Student: A phenylalanine on a strand stands out among the mostly polar residues of this site. The target is a putative RNA-binding protein of the YhbY family from Erysipelothrix: MLSKDQKKELKRISHEEKTTVFIGKNGLTETVYETFETSMLAHNLVKVSIQKNSDVTILEAVEAFEDRFSCDLVSKIGRVAVFYRFSKNGRIKV

The starting design is a 72-residue minibinder: SHMSRSERAKALAEEYVALTDDPEEAKEQKESFGDLFELFEPNPKEEREELYDKAIKMLEKGIAEKKAEKAQ

Co-folded model of the target and the binder:
């Protein structure tokens, strides 16, 4: 579980991170979940964006990813959510 | 003559995007796959190969699903 100070630092780092997971009109598909897992394995701070053509709300996406994966929500602003997962070999440590 | 995992993954991403009907969605998918593969490159070789293998399997499955939808 992330402390307040850890979340603050991760939010700062995340401003420069690229979005690698997009949720479109087809919603929370297996491809979306597999992209999230692969992105998290490659880099342990992952930015997700919900496209305007999607019926998925940001809260639904956060719940889905937290239920399915061992990750912590870092920030949730508008249609963008950032998740962190500690990894021994992860590039981002806080 | 062997295609690397990274070359294979990038070729599959192009095929996946080409099967996407919505041009705005296709543009974002192309950018997203590019950014995803850039995340793989700094990883150690064994981990990087595993990441490309996962991406290849994901894209092969997605391409098969898109082709099945178009055949309906």
């Amino acid at each position: 579980m992330l402390s307040k100070d850890q979340k603050k630092e991760l939010k700062r780092i995340s401003h420069e991170e690229k979005t690698t997971v997009f949720i479109g009109k087809n919603g929370l598909t297996e491809t979306v979940y597999e992209t999230f897992e692969t992105s998290m394995l490659a880099h342990n701070l992952v930015k997700v964006s919900i496209q305007k053509n999607s019926d998925v709300t940001i809260l639904e996406a956060v719940e889905a990813f937290e239920d399915r994966f061992s990750c912590d929500l870092v920030s949730k602003i508008g249609r963008v959510a950032v998740f962190y997962r500690f990894s021994k070999n992860g590039r981002i440590k806080v | 003559s062997h295609m690397s995992r990274s070359e294979r993954a990038k070729a599959l991403a192009e095929e996946y995007v080409a099967l996407t009907d919505d041009p705005e969605e296709a543009k974002e998918q192309k950018e997203s796959f590019g950014d995803l593969f850039e995340l793989f490159e700094p990883n150690p070789k064994e981990e990087r190969e595993e990441l490309y293998d996962k991406a290849i399997k994901m894209l092969e499955k997605g391409i098969a699903e898109k082709k099945a939808e178009k055949a309906q």

How do they meet?

Tutor: The binder's second helix runs from that residue, target Phe22, toward a target helix carrying Thr38, Leu41 and Ala42, where the binder's third helix also rests. All structures and effects here come from a structural model, so they are plausible predictions that no experiment has checked. Each candidate is compared with the baseline, the best design so far.

Student: What does Asn43Asp do, in the loop between those binder helices?

Tutor: It is predicted to destabilize the complex. Asn43 hydrogen-bonds to the backbone of target Ala42, whereas aspartate forms a salt bridge with target Arg91. Contacts appear elsewhere too, but apparently do not make up for losing the amide, which can donate a hydrogen bond.

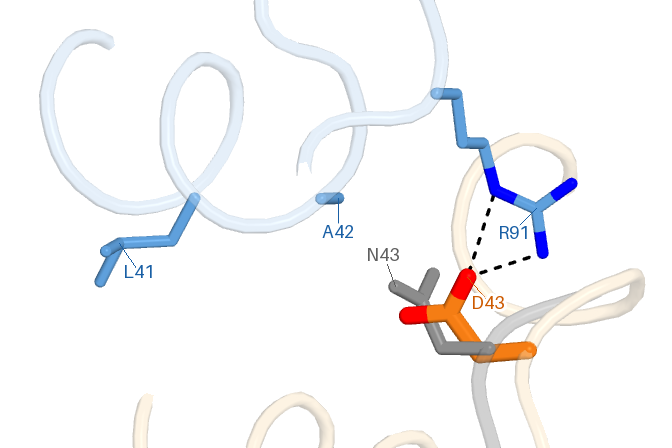
Asn43Asp near target Ala42 and Arg91, with the old side chain gray, the new one orange and target residues blue. These views use one predicted model apiece and draw its polar contacts as dashes; the text goes by what most predictions agree on, which may be fewer bonds.

Student: And Leu39Phe/Leu51Lys, on the second and third helices?

Tutor: Predicted binding is far weaker, with no reliable placement of the binder. In the baseline, Leu39 rests against target Thr20 and His43, and Leu51 against target Leu41 and Ala42. A charge on that nonpolar patch could be costly, but the two edits cannot be separated.

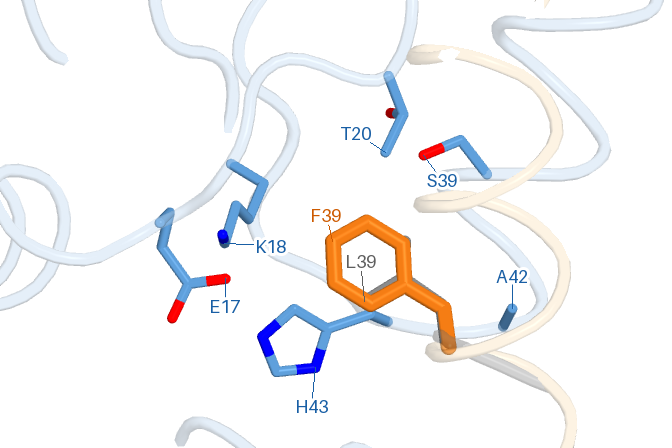
Leu39Phe, overlaid on the earlier design's pose, near target Thr20 and His43.

Student: What about Leu36Gln, on the second helix?

Tutor: Predicted binding is about the same. Leucine touches target Ser39, while glutamine hydrogen-bonds to it and to the backbone of target Thr35. Binder Lys61 loses its salt bridge to target Glu34. The starting design remains the baseline.

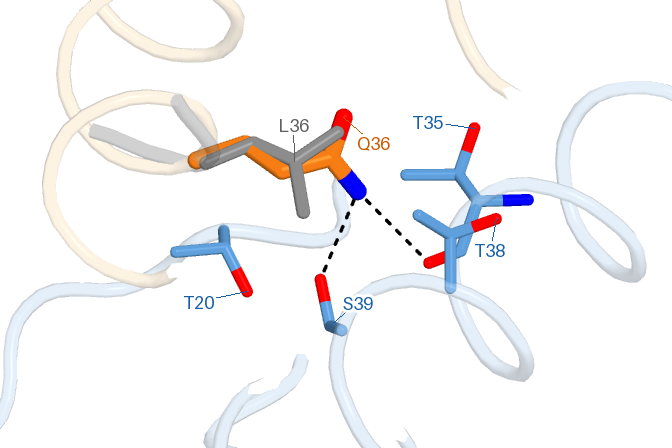
Leu36Gln beside target Thr35, Thr38 and Ser39.

Student: How does Glu28Ala fare, earlier in that helix?

Tutor: This edit is predicted to stabilize the complex, and it enters the baseline. Glutamate hydrogen-bonds to target Gln51; alanine instead sits against target Phe22, where a methyl group plausibly suits the ring. Binder Tyr16 also gains contact with target Thr31, and binder Asp22 a hydrogen bond to target Asn53, so the benefit may be partly indirect.

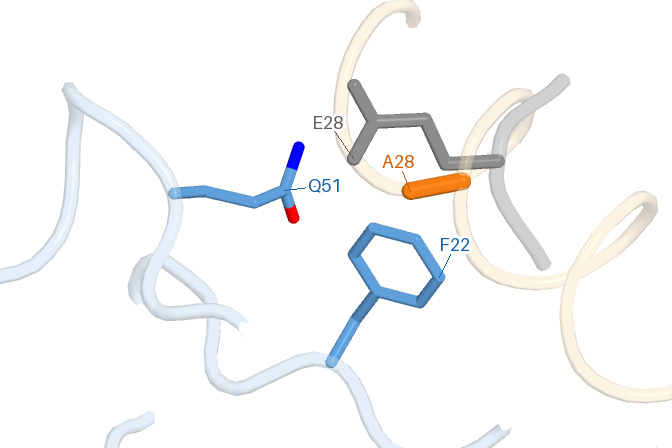
Glu28Ala with target Phe22 and Gln51.

Student: What happens with Ser32Tyr/Leu36His, both on the second helix?

Tutor: The pair is predicted to destabilize the complex severely, leaving its arrangement uncertain. Ser32 normally fits against target Thr20 and Phe22, hydrogen-bonding to the former's backbone, while Leu36 meets target Ser39. Tyrosine may be too large for that space, though histidine could also be responsible.

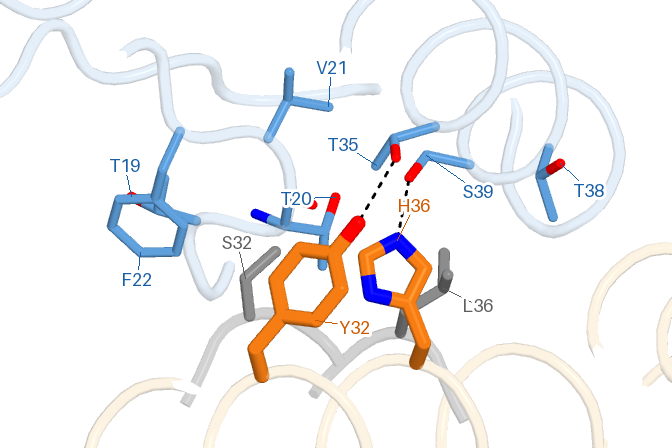
Ser32Tyr/Leu36His near target Thr20, Phe22 and Ser39.

Student: And Phe40His, at the end of that helix?

Tutor: Predicted binding is much weaker, and no dependable pose emerges. Phe40 covers target Thr38 and Ala42. Histidine keeps a ring, but a smaller, more polar one that probably matches their methyl groups poorly.

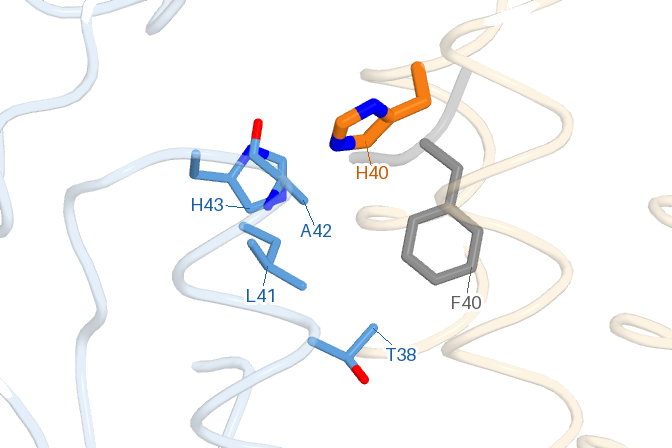
Phe40His beside target Thr38, Leu41 and Ala42.

Student: What does Lys54Val do on the third helix?

Tutor: It weakens predicted binding. Lysine lies along target Glu37, Thr38 and Leu41 and forms a salt bridge with the glutamate. Valine only grazes Thr38, and although binder Leu36 now reaches that threonine, the lost length and charge seem to matter more.

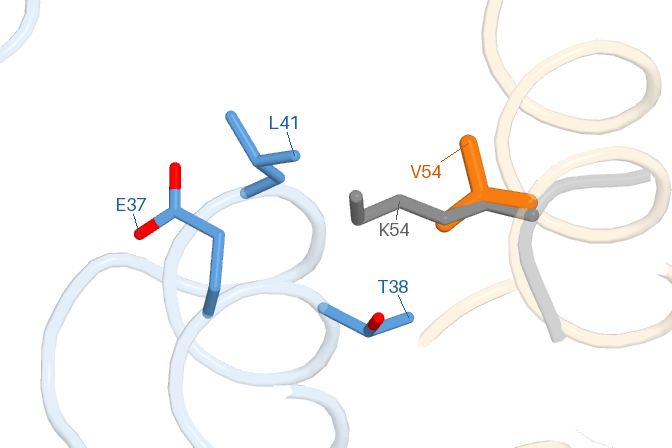
Lys54Val with target Glu37, Thr38 and Leu41.

Student: And Leu51Val, one turn earlier?

Tutor: That is predicted to destabilize the complex greatly. Both side chains touch target Leu41 and Ala42, so the contacts alone don't explain it. The shorter valine may fill the space less well, and its beta branching is less favorable in a helix.

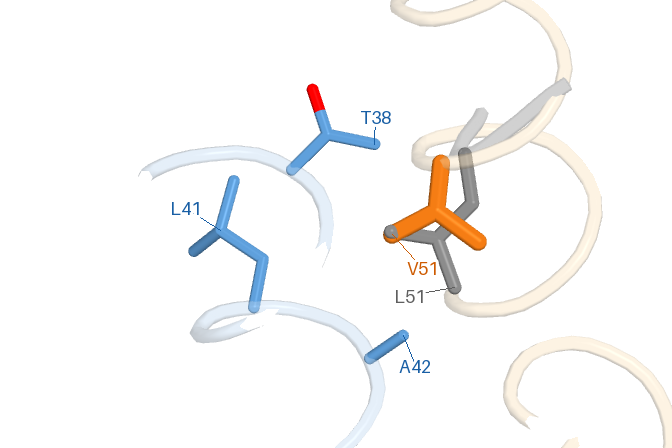
Leu51Val facing target Leu41 and Ala42.

Student: What about Glu24Asp, near the start of the second helix?

Tutor: Predicted binding is essentially unchanged. Either acid merely brushes target Gln51, so shortening it probably has little to disturb. The baseline keeps glutamate.

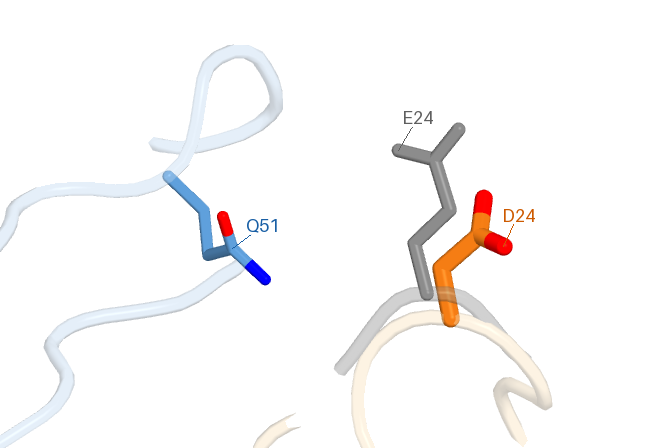
Glu24Asp near target Gln51.

Student: Returning to binder position 28, how does Ala28Val compare?

Tutor: It makes no appreciable difference to predicted binding. Valine meets target Phe22 as alanine does, and binder Glu38 gains a salt bridge with target Lys18. There seems to be room for a slightly larger nonpolar group, but alanine stays.

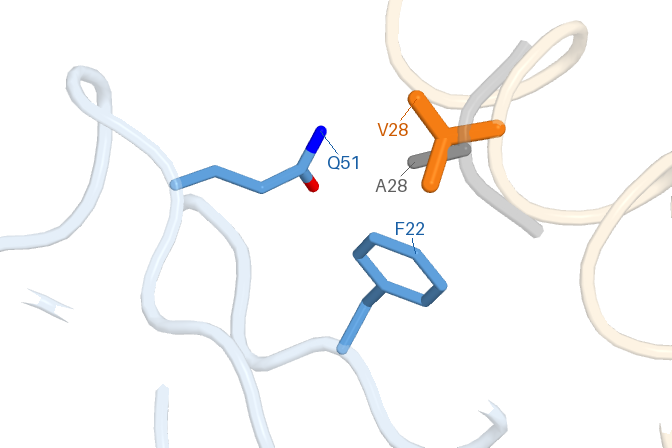
Ala28Val with target Phe22 and Gln51.

Student: Lys61Glu reverses a charge on the third helix. What follows?

Tutor: The predicted stability of the complex hardly moves, and the edit is not kept. A salt bridge with target Glu34 gives way to two neighboring negative charges, while binder Glu25 gains a hydrogen bond to target Asn53. That may compensate, or water may screen the repulsion.

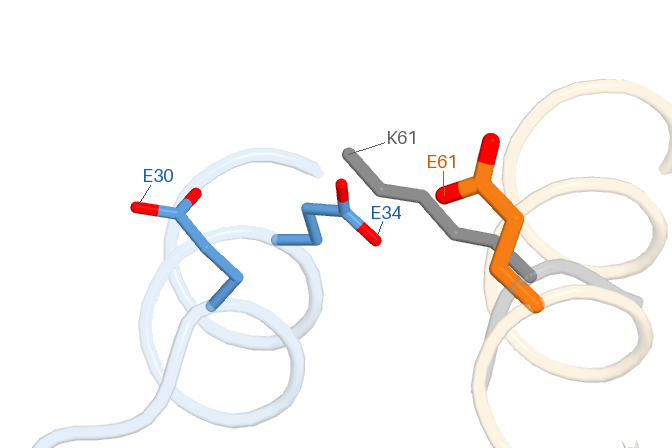
Lys61Glu near target Glu30 and Glu34.

Student: What does the candidate with Phe40Gln show?

Tutor: Far weaker predicted binding, without a trustworthy pose. As with histidine, a more polar side chain replaces the phenyl ring over target Thr38 and Ala42, which supports the idea that this patch needs broad nonpolar cover.

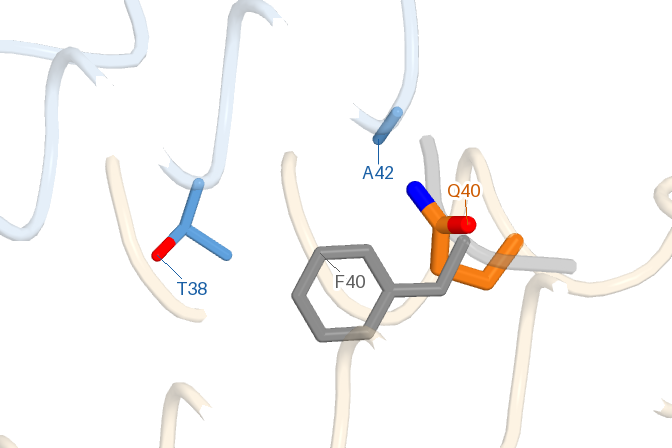
Phe40Gln, overlaid on the earlier design's pose, with target Thr38 and Ala42.

Student: And Glu25His, early in the second helix?

Tutor: It is predicted to destabilize the complex. The binder's glutamate hydrogen-bonds to the backbone of target Lys25, in a loop. Histidine leans on target Gly24 without that bond, suggesting that simple contact is a poor substitute.

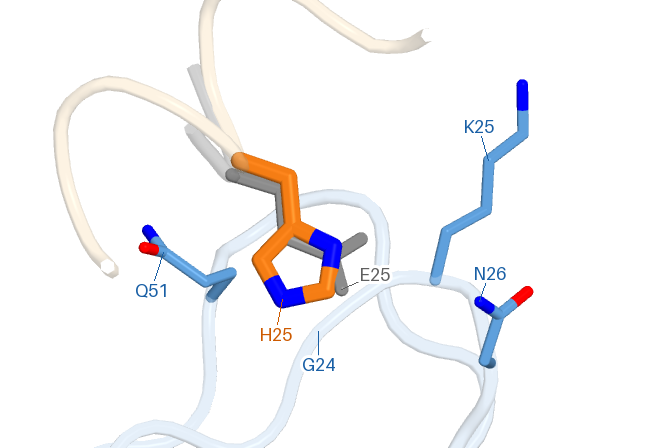
Glu25His beside target Gly24, Lys25 and Asn26.

Student: How about Leu51Phe on the third helix?

Tutor: Predicted binding is much weaker. The ring still touches target Leu41 and Ala42, but binder Lys54 loses its contact and salt bridge with target Glu37. New contacts elsewhere, including binder Glu38 with target Lys18, do not rescue it. The extra bulk may shift how the helix sits.

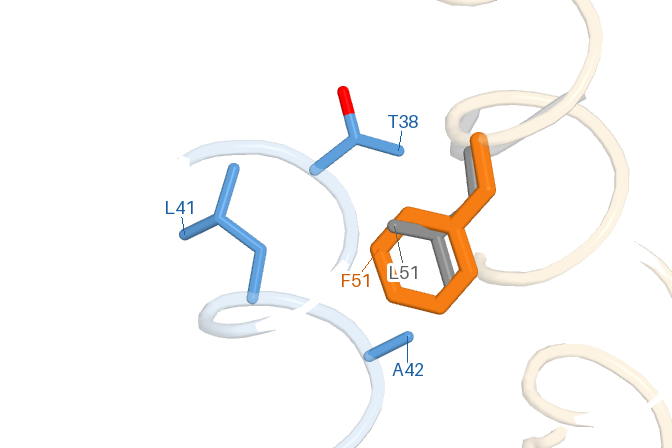
Leu51Phe facing target Thr38, Leu41 and Ala42.

Student: How about Glu25Asp on the second?

Tutor: Predicted binding is much stronger, and this candidate becomes the baseline. Aspartate keeps the hydrogen bond to the backbone of target Lys25, nestles against target Gly24, and adds hydrogen bonds to target Gln51 and Asn53. Binder Asp22 also comes against target Lys25. With one methylene fewer, the carboxylate seems placed to engage both target loops at once.

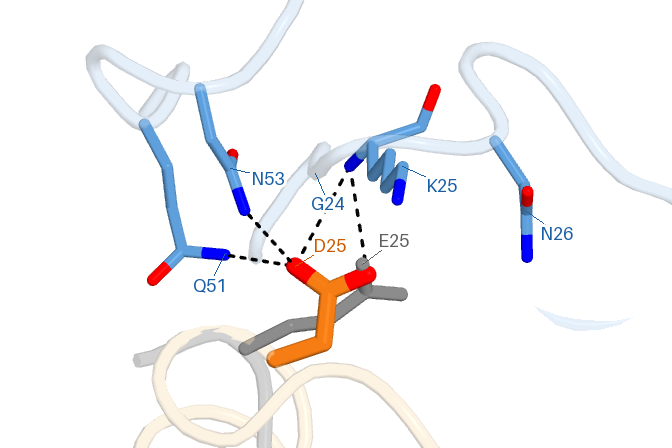
Glu25Asp among target Gly24, Lys25, Gln51 and Asn53.

Student: What does Asp35Asn/Lys54Arg do, with an edit on each of those helices?

Tutor: The pair is predicted to stabilize the complex, and both edits are carried forward. Asn35 retains aspartate's contact with target Lys18 and adds a hydrogen bond to the backbone of target Thr19. Lys54 touches only target Leu41 in the preceding baseline; arginine keeps that contact, hydrogen-bonds to target Thr38 and forms a salt bridge with target Glu34, which binder Lys61 gives up. Both new side chains offer extra hydrogen-bond donors, but neither can be credited alone.

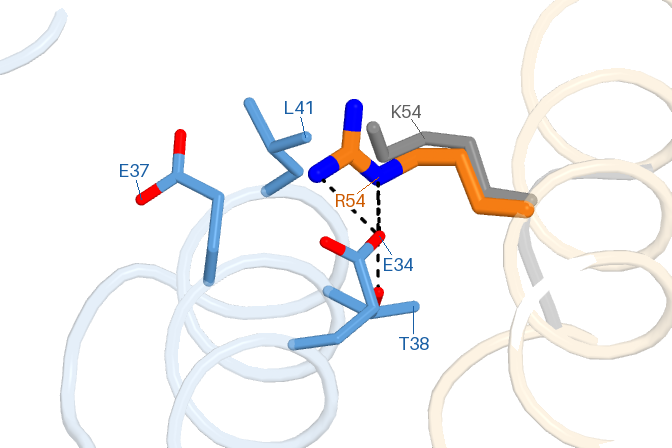
Lys54Arg with target Glu34, Thr38 and Leu41.

Student: And Pro42Asn, in the loop after the second helix?

Tutor: It leaves predicted binding about level, so proline stays. Proline rests against target Arg91, which asparagine scarcely reaches, suggesting that this contact contributes little.

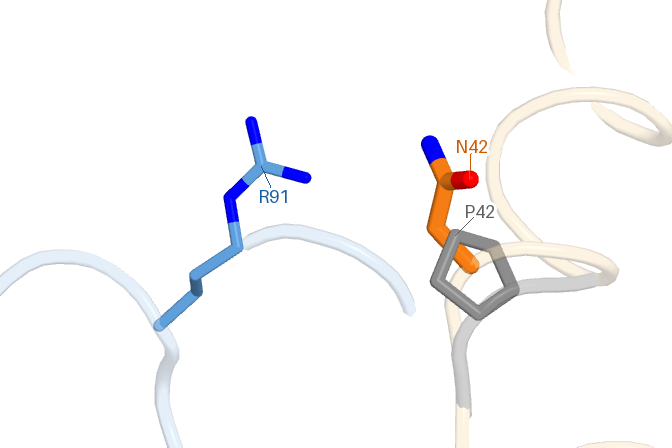
Pro42Asn near target Arg91.

Student: What about Glu31Ile/Met58Tyr, on the second and third helices?

Tutor: The complex is predicted to be about as stable as before. Isoleucine touches target Phe22, as glutamate does. Tyrosine keeps methionine's contacts with target Thr31, Glu34 and Thr35, adding a hydrogen bond to Thr35. The edits may each be neutral or may cancel, and neither is kept.

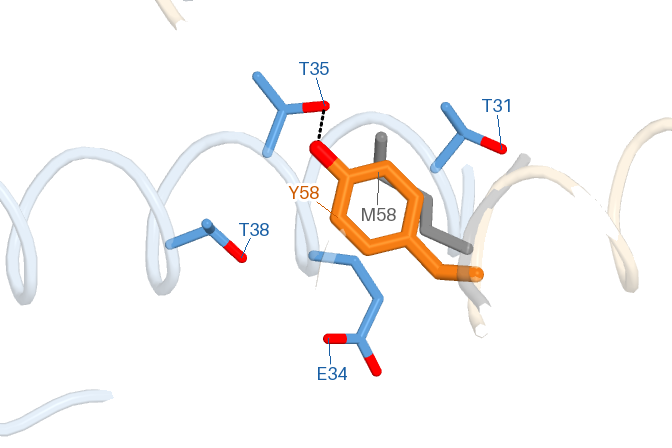
Met58Tyr beside target Thr31, Glu34 and Thr35.

Student: And Glu24His/Leu39Thr, at opposite ends of the second helix?

Tutor: There is no clear change in predicted binding, and the baseline stands. Binder residue 24 still only skims target Gln51 and Asn53. Thr39 keeps leucine's contact with target His43 but loses target Thr20, which binder Asn35 now touches, perhaps in compensation.

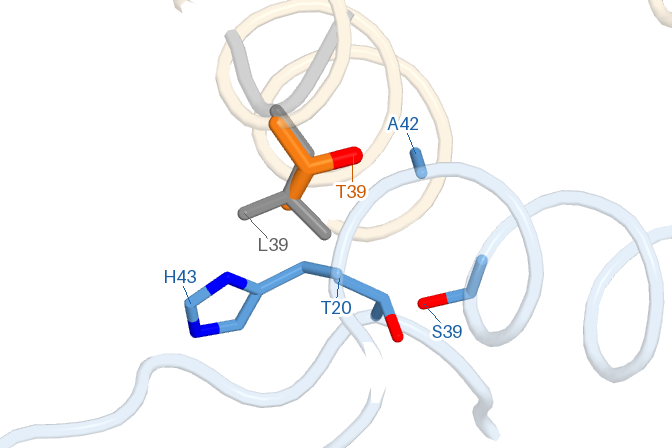
Leu39Thr near target Thr20 and His43.

Student: Which design comes out best overall?

Tutor: The one carrying Glu25Asp/Glu28Ala/Asp35Asn/Lys54Arg. Its interface is confidently modelled, and its predicted binding is far stronger than the starting design's: SHMSRSERAKALAEEYVALTDDPEDAKAQKESFGNLFELFEPNPKEEREELYDRAIKMLEKGIAEKKAEKAQ

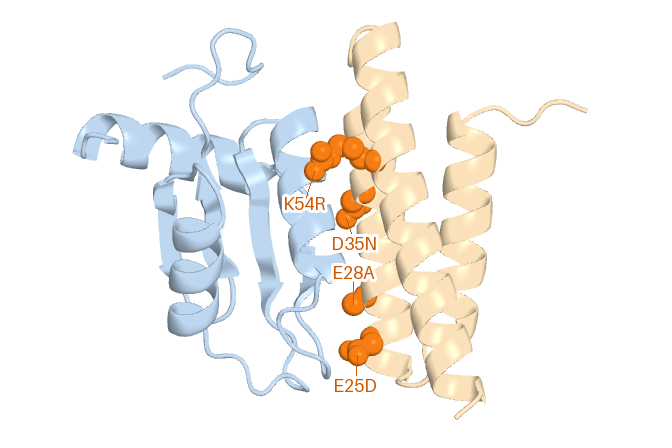
The whole final complex, with the target pale blue, the binder pale orange and the side chains that differ from the start as orange spheres.

Student: So what does this target want from a binder?

Tutor: The predictions favor nonpolar cover for target Thr38, Leu41 and Ala42, supplied by binder Phe40 and Leu51. At the other end of the site, they favor a short acid at binder position 25 to link the target's Lys25 backbone with its Gln51 and Asn53, and a small nonpolar residue at position 28 against target Phe22. Binder Asn35 and Arg54 are favored as a pair, reaching the target's Thr19 backbone and its Glu34 and Thr38. Binder Asn43 is preferred to aspartate beside the backbone of target Ala42.

On the binder, the predictions argue against polar replacements at 40, either valine or phenylalanine at 51, valine at 54 and histidine at 25, as well as the combinations Ser32Tyr/Leu36His and Leu39Phe/Leu51Lys. Positions 24, 42 and 61 tolerate the substitutions tried and appear to leave more freedom.